Fitting a nanobody to a phosphopantetheine-binding protein

How does a binder cover a greasy patch of helix while accommodating the charged side chains around it? Burying nonpolar surface is favorable, but burying a charge without a partner is costly. That is the problem posed by this site on a phosphopantetheine-binding protein from an unclassified Crossiella. The structures and binding effects described here are plausible, but all are computed and none is measured.

Target sequence: MEMVWDARFEALLRDALDGLPEDAPLTGQAELAALGLSSIRAMALLVALEREFDVEFDVEELDADMFTSPDSLWHALSGLMSTASH

Starting nanobody: QVQLVESGGGLVQAGGSLRLSCAASGYTYEAEFLGWFRQAPGKEREGVAAMRVRRPFTLYADSVKGRFTISRDKGKNTVYLQMDSLKPEDTATYYCAAGTYTEDGEEEFHWGQGTQVTVSS

Predicted structure:
Amino acid sequence: MEMVWDARFEALLRDALDGLPEDAPLTGQAELAALGLSSIRAMALLVALEREFDVEFDVEELDADMFTSPDSLWHALSGLMSTASH
Amino acid sequence: QVQLVESGGGLVQAGGSLRLSCAASGYTYEAEFLGWFRQAPGKEREGVAAMRVRRPFTLYADSVKGRFTISRDKGKNTVYLQMDSLKPEDTATYYCAAGTYTEDGEEEFHWGQGTQVTVSS
């Protein structure tokens, strides 16, 4: 089943990548490191997502593996949005 | 304004260790993240390590995982990069970096002048 993520999420993620053309598809299992998501860019992306979606990743939710793919990152973020809306 | 000053670079034999330091000053707003990147002549910049300031979370390049450790001394406003098991491929200029946000929400990225690390075989 195809993962569906927020358009704001995709825009921020694409801005953090180096090797993906603007109109190229971004699949849910794409390897983000291969697309140029460095340690510093991933950290900057994390902060941008927290600010855009008004959430905070705490220690228990932060895992380096969350940056493996768009699906893994979106899964982490969407879980926070459902709890933070309270 | 924000100033980052790296130190601790030098010449070391393969298998050796170095500890880089970065003194930070001049923040109008606290940094959101800190990191290190490196660049060898003729090569692209490579993000090596990054850490979140407000929470204990770190990220590393695959090339340095298990050998390098980023850390921070909050009391001295200093970030470190402990580099163990050094390889000739680690030879580069190493730069300390900080990401900040202004009161208006604008992202700013800052880095220093760098410190040279040379690993001989």

Numbering runs sequentially along each chain and follows no antibody scheme. Each mutant is built on the running best and compared with it.

1. Q: Binder G35, in CDR1, just grazes target I40. What does G35→A do? A: It is predicted to destabilize the complex severely. No reliable binding arrangement emerges, so we can only infer that even a methyl group is too much here. The starting design remains the running best.

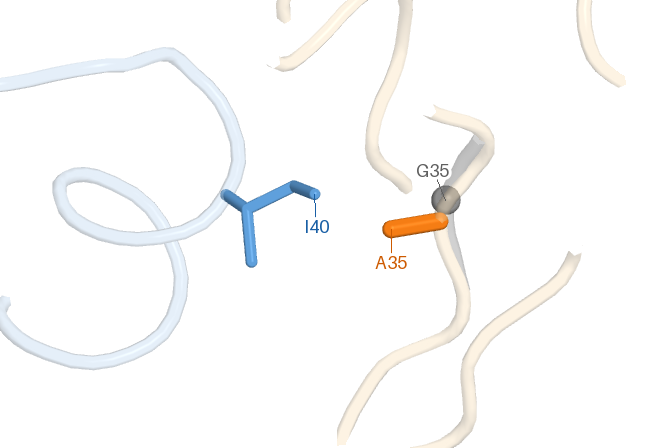
G35→A near target I40, with the old side chain gray, the new one orange and target residues blue. The close-ups each come from a single predicted structure, whose polar contacts are dashed; the text goes by what most predictions agree on, which may be fewer bonds.

2. Q: Binder R52, in CDR2, lies against target M43 and V47 and forms a salt bridge with E50. How does R52→H fare? A: It is predicted to strengthen binding and becomes the running best. Histidine touches M43 and L46 and hydrogen-bonds to E50, while binder F33 gains target V47 and binder R55 gains target L62. The compact ring probably lets its neighbors settle closer while still giving E50 a partner.

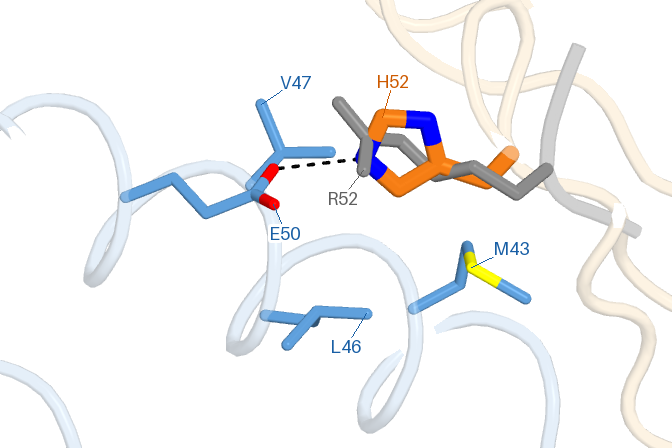
R52→H with target M43, L46, V47 and E50.

3. Q: Binder G99, in CDR3, has no lasting contact with the target. What follows from G99→H? A: Binding is predicted to weaken, so glycine stays. The histidine only brushes target A44. Binder F33 gains target I40 but loses V47, and binder H52 loses target L46 and its bond to E50. The added bulk seems to displace better contacts.

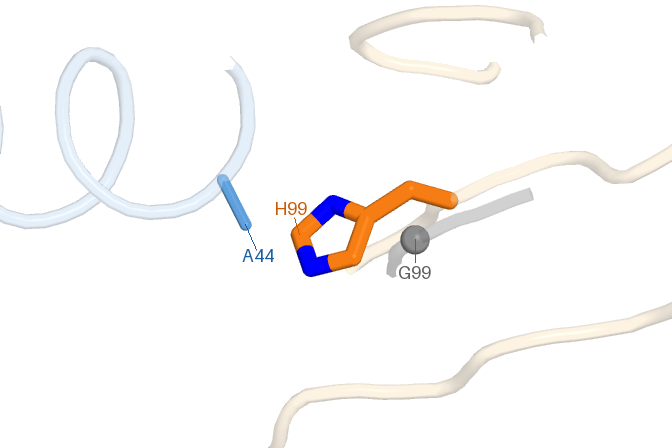
G99→H with target A44.

4. Q: Binder R55, in CDR2, pairs with target E50 and E56, touches L62 and hydrogen-bonds to the backbone of target F57. Binder E103, in CDR3, has no regular partner. What about R55→T with E103→D? A: The pair is predicted to stabilize the complex, and both enter the running best. T55 keeps the L62 contact, and D103 has no steady contact in this model. Binder R54 takes over, pairing with target E50, touching E56 and bonding to the F57 backbone. One arginine may suit this acidic edge better than two, though neither mutation can be credited alone.

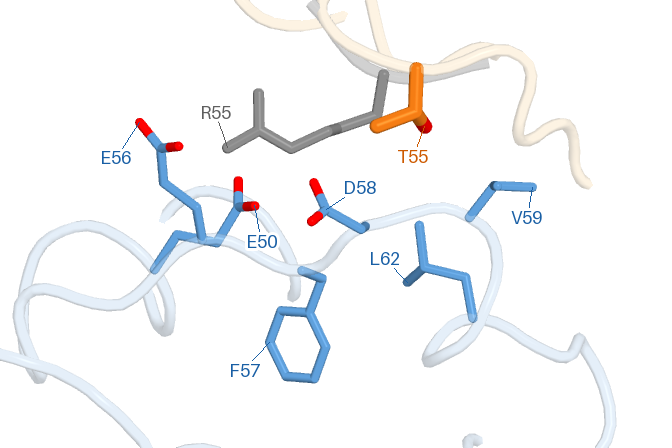
R55→T with target E50, E56, F57, D58, V59 and L62.

5. Q: Binder G99 still makes no lasting contact. What does G99→H do on this new background? A: A large destabilization is predicted, and it is dropped. Histidine reaches target V47 and binder T55 touches target D58, but binder E32 loses its salt bridge to target R51, binder F33 loses V47, and binder A49 loses its backbone hydrogen bond to target S39. Again, the ring appears to disturb how the binder sits.

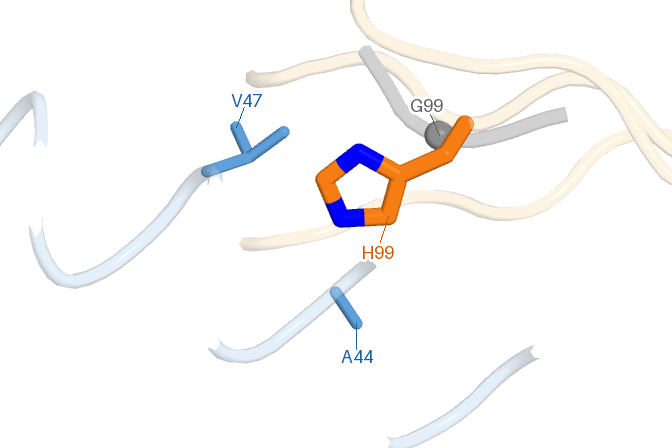
G99→H with target A44 and V47.

6. Q: Binder E32, in CDR1, touches target V47 and pairs with R51. What happens when E32→K reverses its charge? A: Predicted binding is essentially unchanged, and E32 stays. Lysine still touches V47, while the salt bridge goes, as does a backbone hydrogen bond from binder G47 to target S39. That charge pair apparently contributes little.

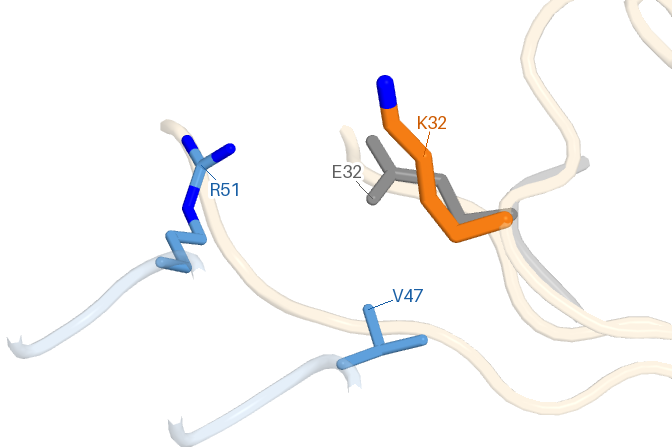
E32→K with target V47 and R51.

7. Q: Binder H52 touches target M43 and L46 and bonds to E50. How does H52→E compare? A: It is predicted to weaken binding and is not kept. The glutamate sits close to target E50, and like-charge repulsion is the likely cost. Binder T55 also loses target L62, and the G47 bond to S39 goes. New contacts from binder Y101 to target A44 and A48, and from binder E107 to target R41, do not compensate.

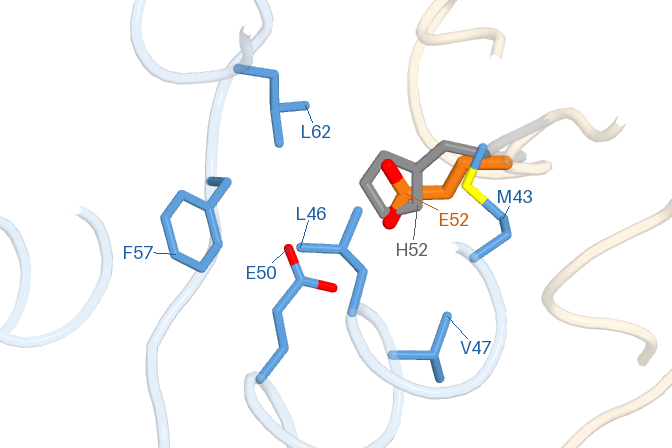
H52→E with target M43, L46, V47, E50, F57 and L62.

8. Q: Binder T100, in CDR3, makes no steady contact. What does T100→R bring? A: The complex is predicted to be more stable, making this the running best. Arginine finds no steady partner either, but neighboring Y101 now lies against target A44 and A48 and hydrogen-bonds to the A44 backbone, while binder G47 loses its bond to target S39. The benefit may be indirect, through the shape of the loop.

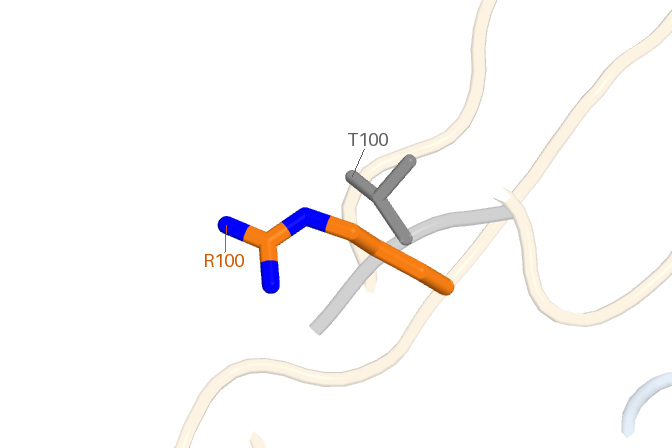
T100→R, with no target residue close enough to draw.

9. Q: Binder F109, in CDR3, rests against target I40. Does the added hydroxyl of F109→Y matter? A: Binding is predicted to hold about level, so F109 remains. Tyrosine makes the same contact, suggesting that the ring does the work.

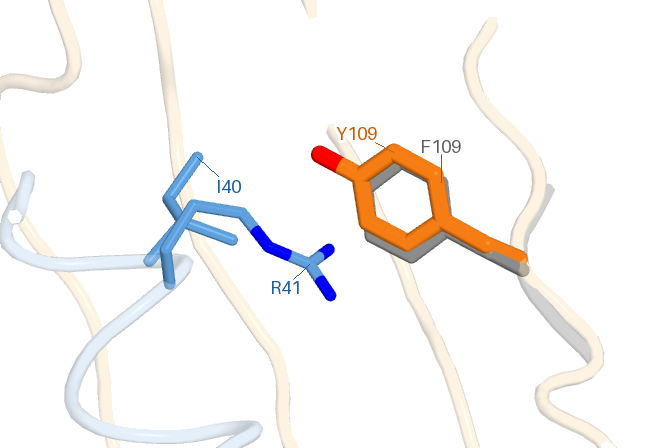
F109→Y with target I40 and R41.

10. Q: In CDR2, binder R54 pairs with target E50, E56 and D58 and bonds to the target F57 backbone. Binder L59 nestles among target S39, A42, M43, A64 and F67. What comes of R54→T with L59→M? A: Together they are predicted to weaken binding sharply, and neither is kept. Methionine retains leucine's partners, whereas threonine holds none of arginine's. The lost charge network is the likelier cause, although the mutations are not tested separately.

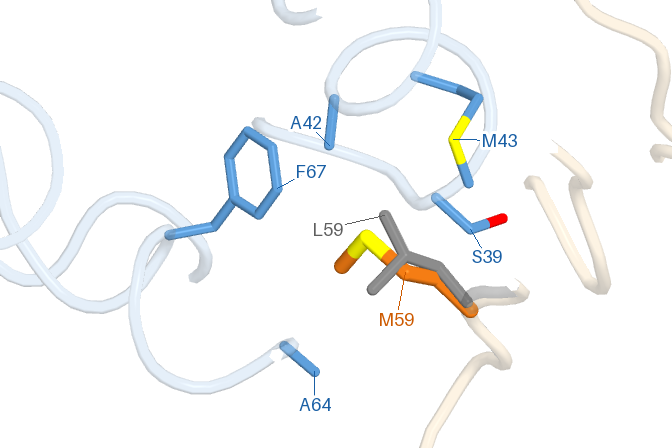
L59→M with target S39, A42, M43, A64 and F67.

11. Q: Binder E32 lies against target V47. What is the effect of E32→F? A: It is predicted to destabilize the complex greatly, so E32 stays. Phenylalanine touches V47, but binder F33 loses that contact, and binder A49 and A50 lose their hold on target S39. Since lysine is tolerated, the bulky, rigid ring is a likelier culprit than the missing negative charge.

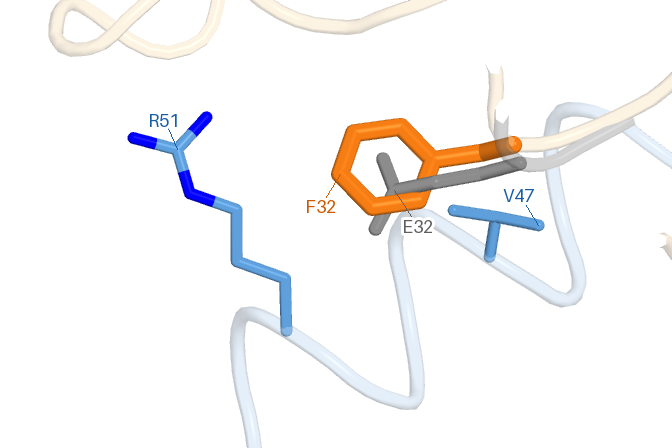
E32→F with target V47 and R51.

12. Q: Binder H52 meets target M43, L46 and E50, and binder L59 sits between target M43 and F67. What of H52→M with L59→W? A: Much weaker binding is predicted, and both are discarded. The model finds no dependable placement for the binder. Methionine may leave E50 short of a partner, or tryptophan may overfill leucine's space; this mutant cannot tell us which.

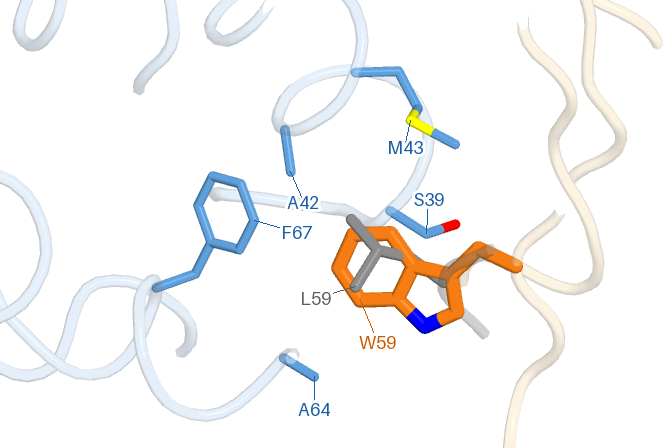
L59→W with target S39, A42, M43, A64 and F67.

13. Q: Binder T55 touches target L62. What does T55→V, swapping a hydroxyl for a methyl, do? A: The predicted stability hardly moves, and T55 is retained. Valine skims target F57, D58 and L62, and binder R54 loses its salt bridge to target E56. The hydroxyl seems dispensable.

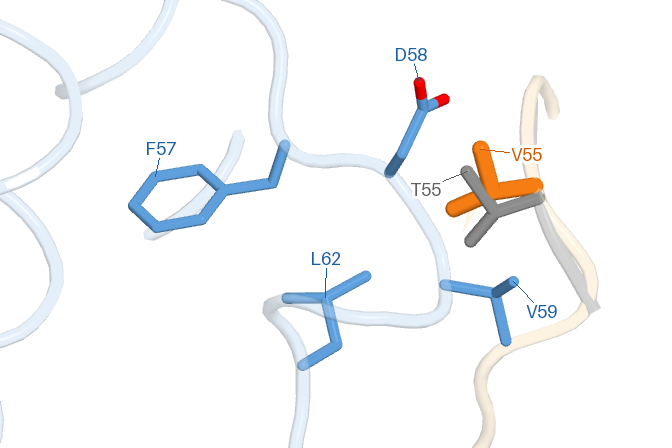
T55→V with target F57, D58, V59 and L62.

14. Q: Binder L34, in CDR1, has no regular target contact. How about L34→Y? A: No real change in binding is predicted, so L34 stays. Tyrosine does not engage the target either. Binder Y101 loses its bond to target A44, and both Y101 and T102 lose target R51, so these CDR3 contacts may be individually modest.

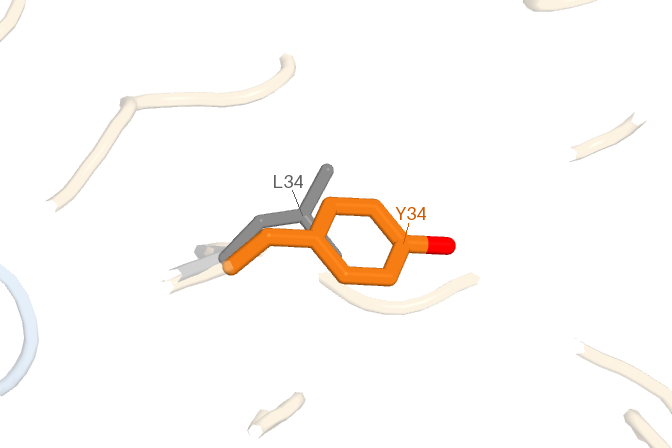
L34→Y, with no target residue near enough to show.

15. Q: Binder P56, in CDR2, touches target V59, and binder D103 now pairs with target R51. What do P56→N and D103→S do together? A: They are predicted to leave binding about the same and are not carried forward. Neither new residue holds a contact. Binder F57 loses target L46 and F67, while binder T55 gains target D58. The contacts do not explain why these losses cost so little.

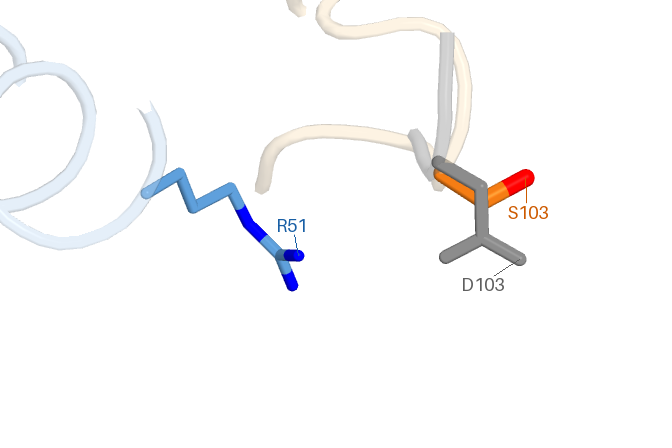
D103→S with target R51.

16. Q: Binder H52 sits against target M43 and L46, bonded to E50. What does H52→W do? A: It is predicted to destabilize the complex drastically, and histidine stays. No trustworthy bound arrangement is found. The broad double ring probably cannot fit where histidine or a flexible arginine can.

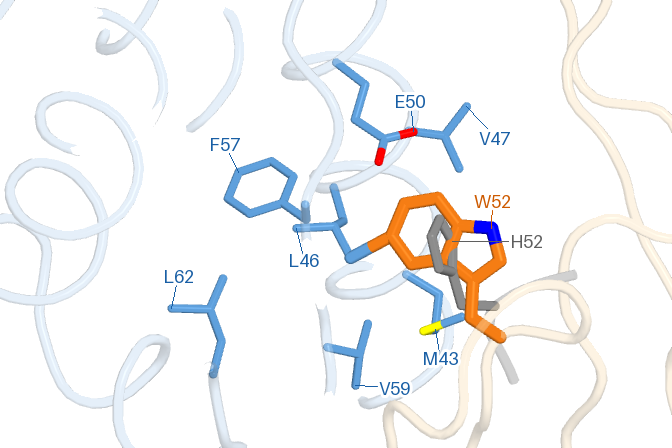
H52→W with target M43, L46, V47, E50, F57, V59 and L62.

The overall best is mutant 8, carrying R52→H, R55→T, E103→D and T100→R. It is predicted to bind far more strongly than the start, and its interface is modelled with confidence.

Final sequence: QVQLVESGGGLVQAGGSLRLSCAASGYTYEAEFLGWFRQAPGKEREGVAAMHVRTPFTLYADSVKGRFTISRDKGKNTVYLQMDSLKPEDTATYYCAAGRYTDDGEEEFHWGQGTQVTVSS

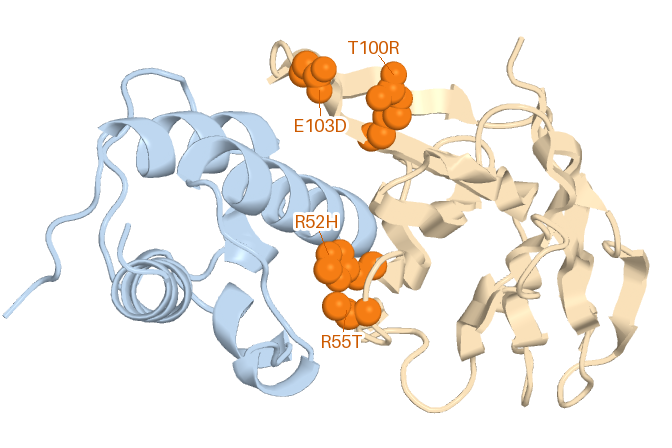
The whole final complex, with the target pale blue, the binder pale orange and side chains that differ from the start as orange spheres.

So what does this target want? The predictions favor nonpolar cover around target I40, M43, L46, V47 and F67, supplied by binder F33, A50, F57, L59, Y101 and F109, with the backbone of binder A49 bonded to target S39. Most of these positions are never varied alone, so their roles are read from contacts. At binder 52, the predictions favor a compact hydrogen-bonding ring facing target E50. At 54, they point to arginine against target E50, E56 and D58, with a small threonine or valine beside it at 55. Arginine at 100 appears to help indirectly, and either phenylalanine or tyrosine serves at 109. Salt bridges to target R51 look optional.

The predictions disfavor replacing the binder's glycines at 35 and 99 with the larger residues tried, putting a bulky aromatic at 32 or tryptophan at 52, and setting a negative charge beside target E50.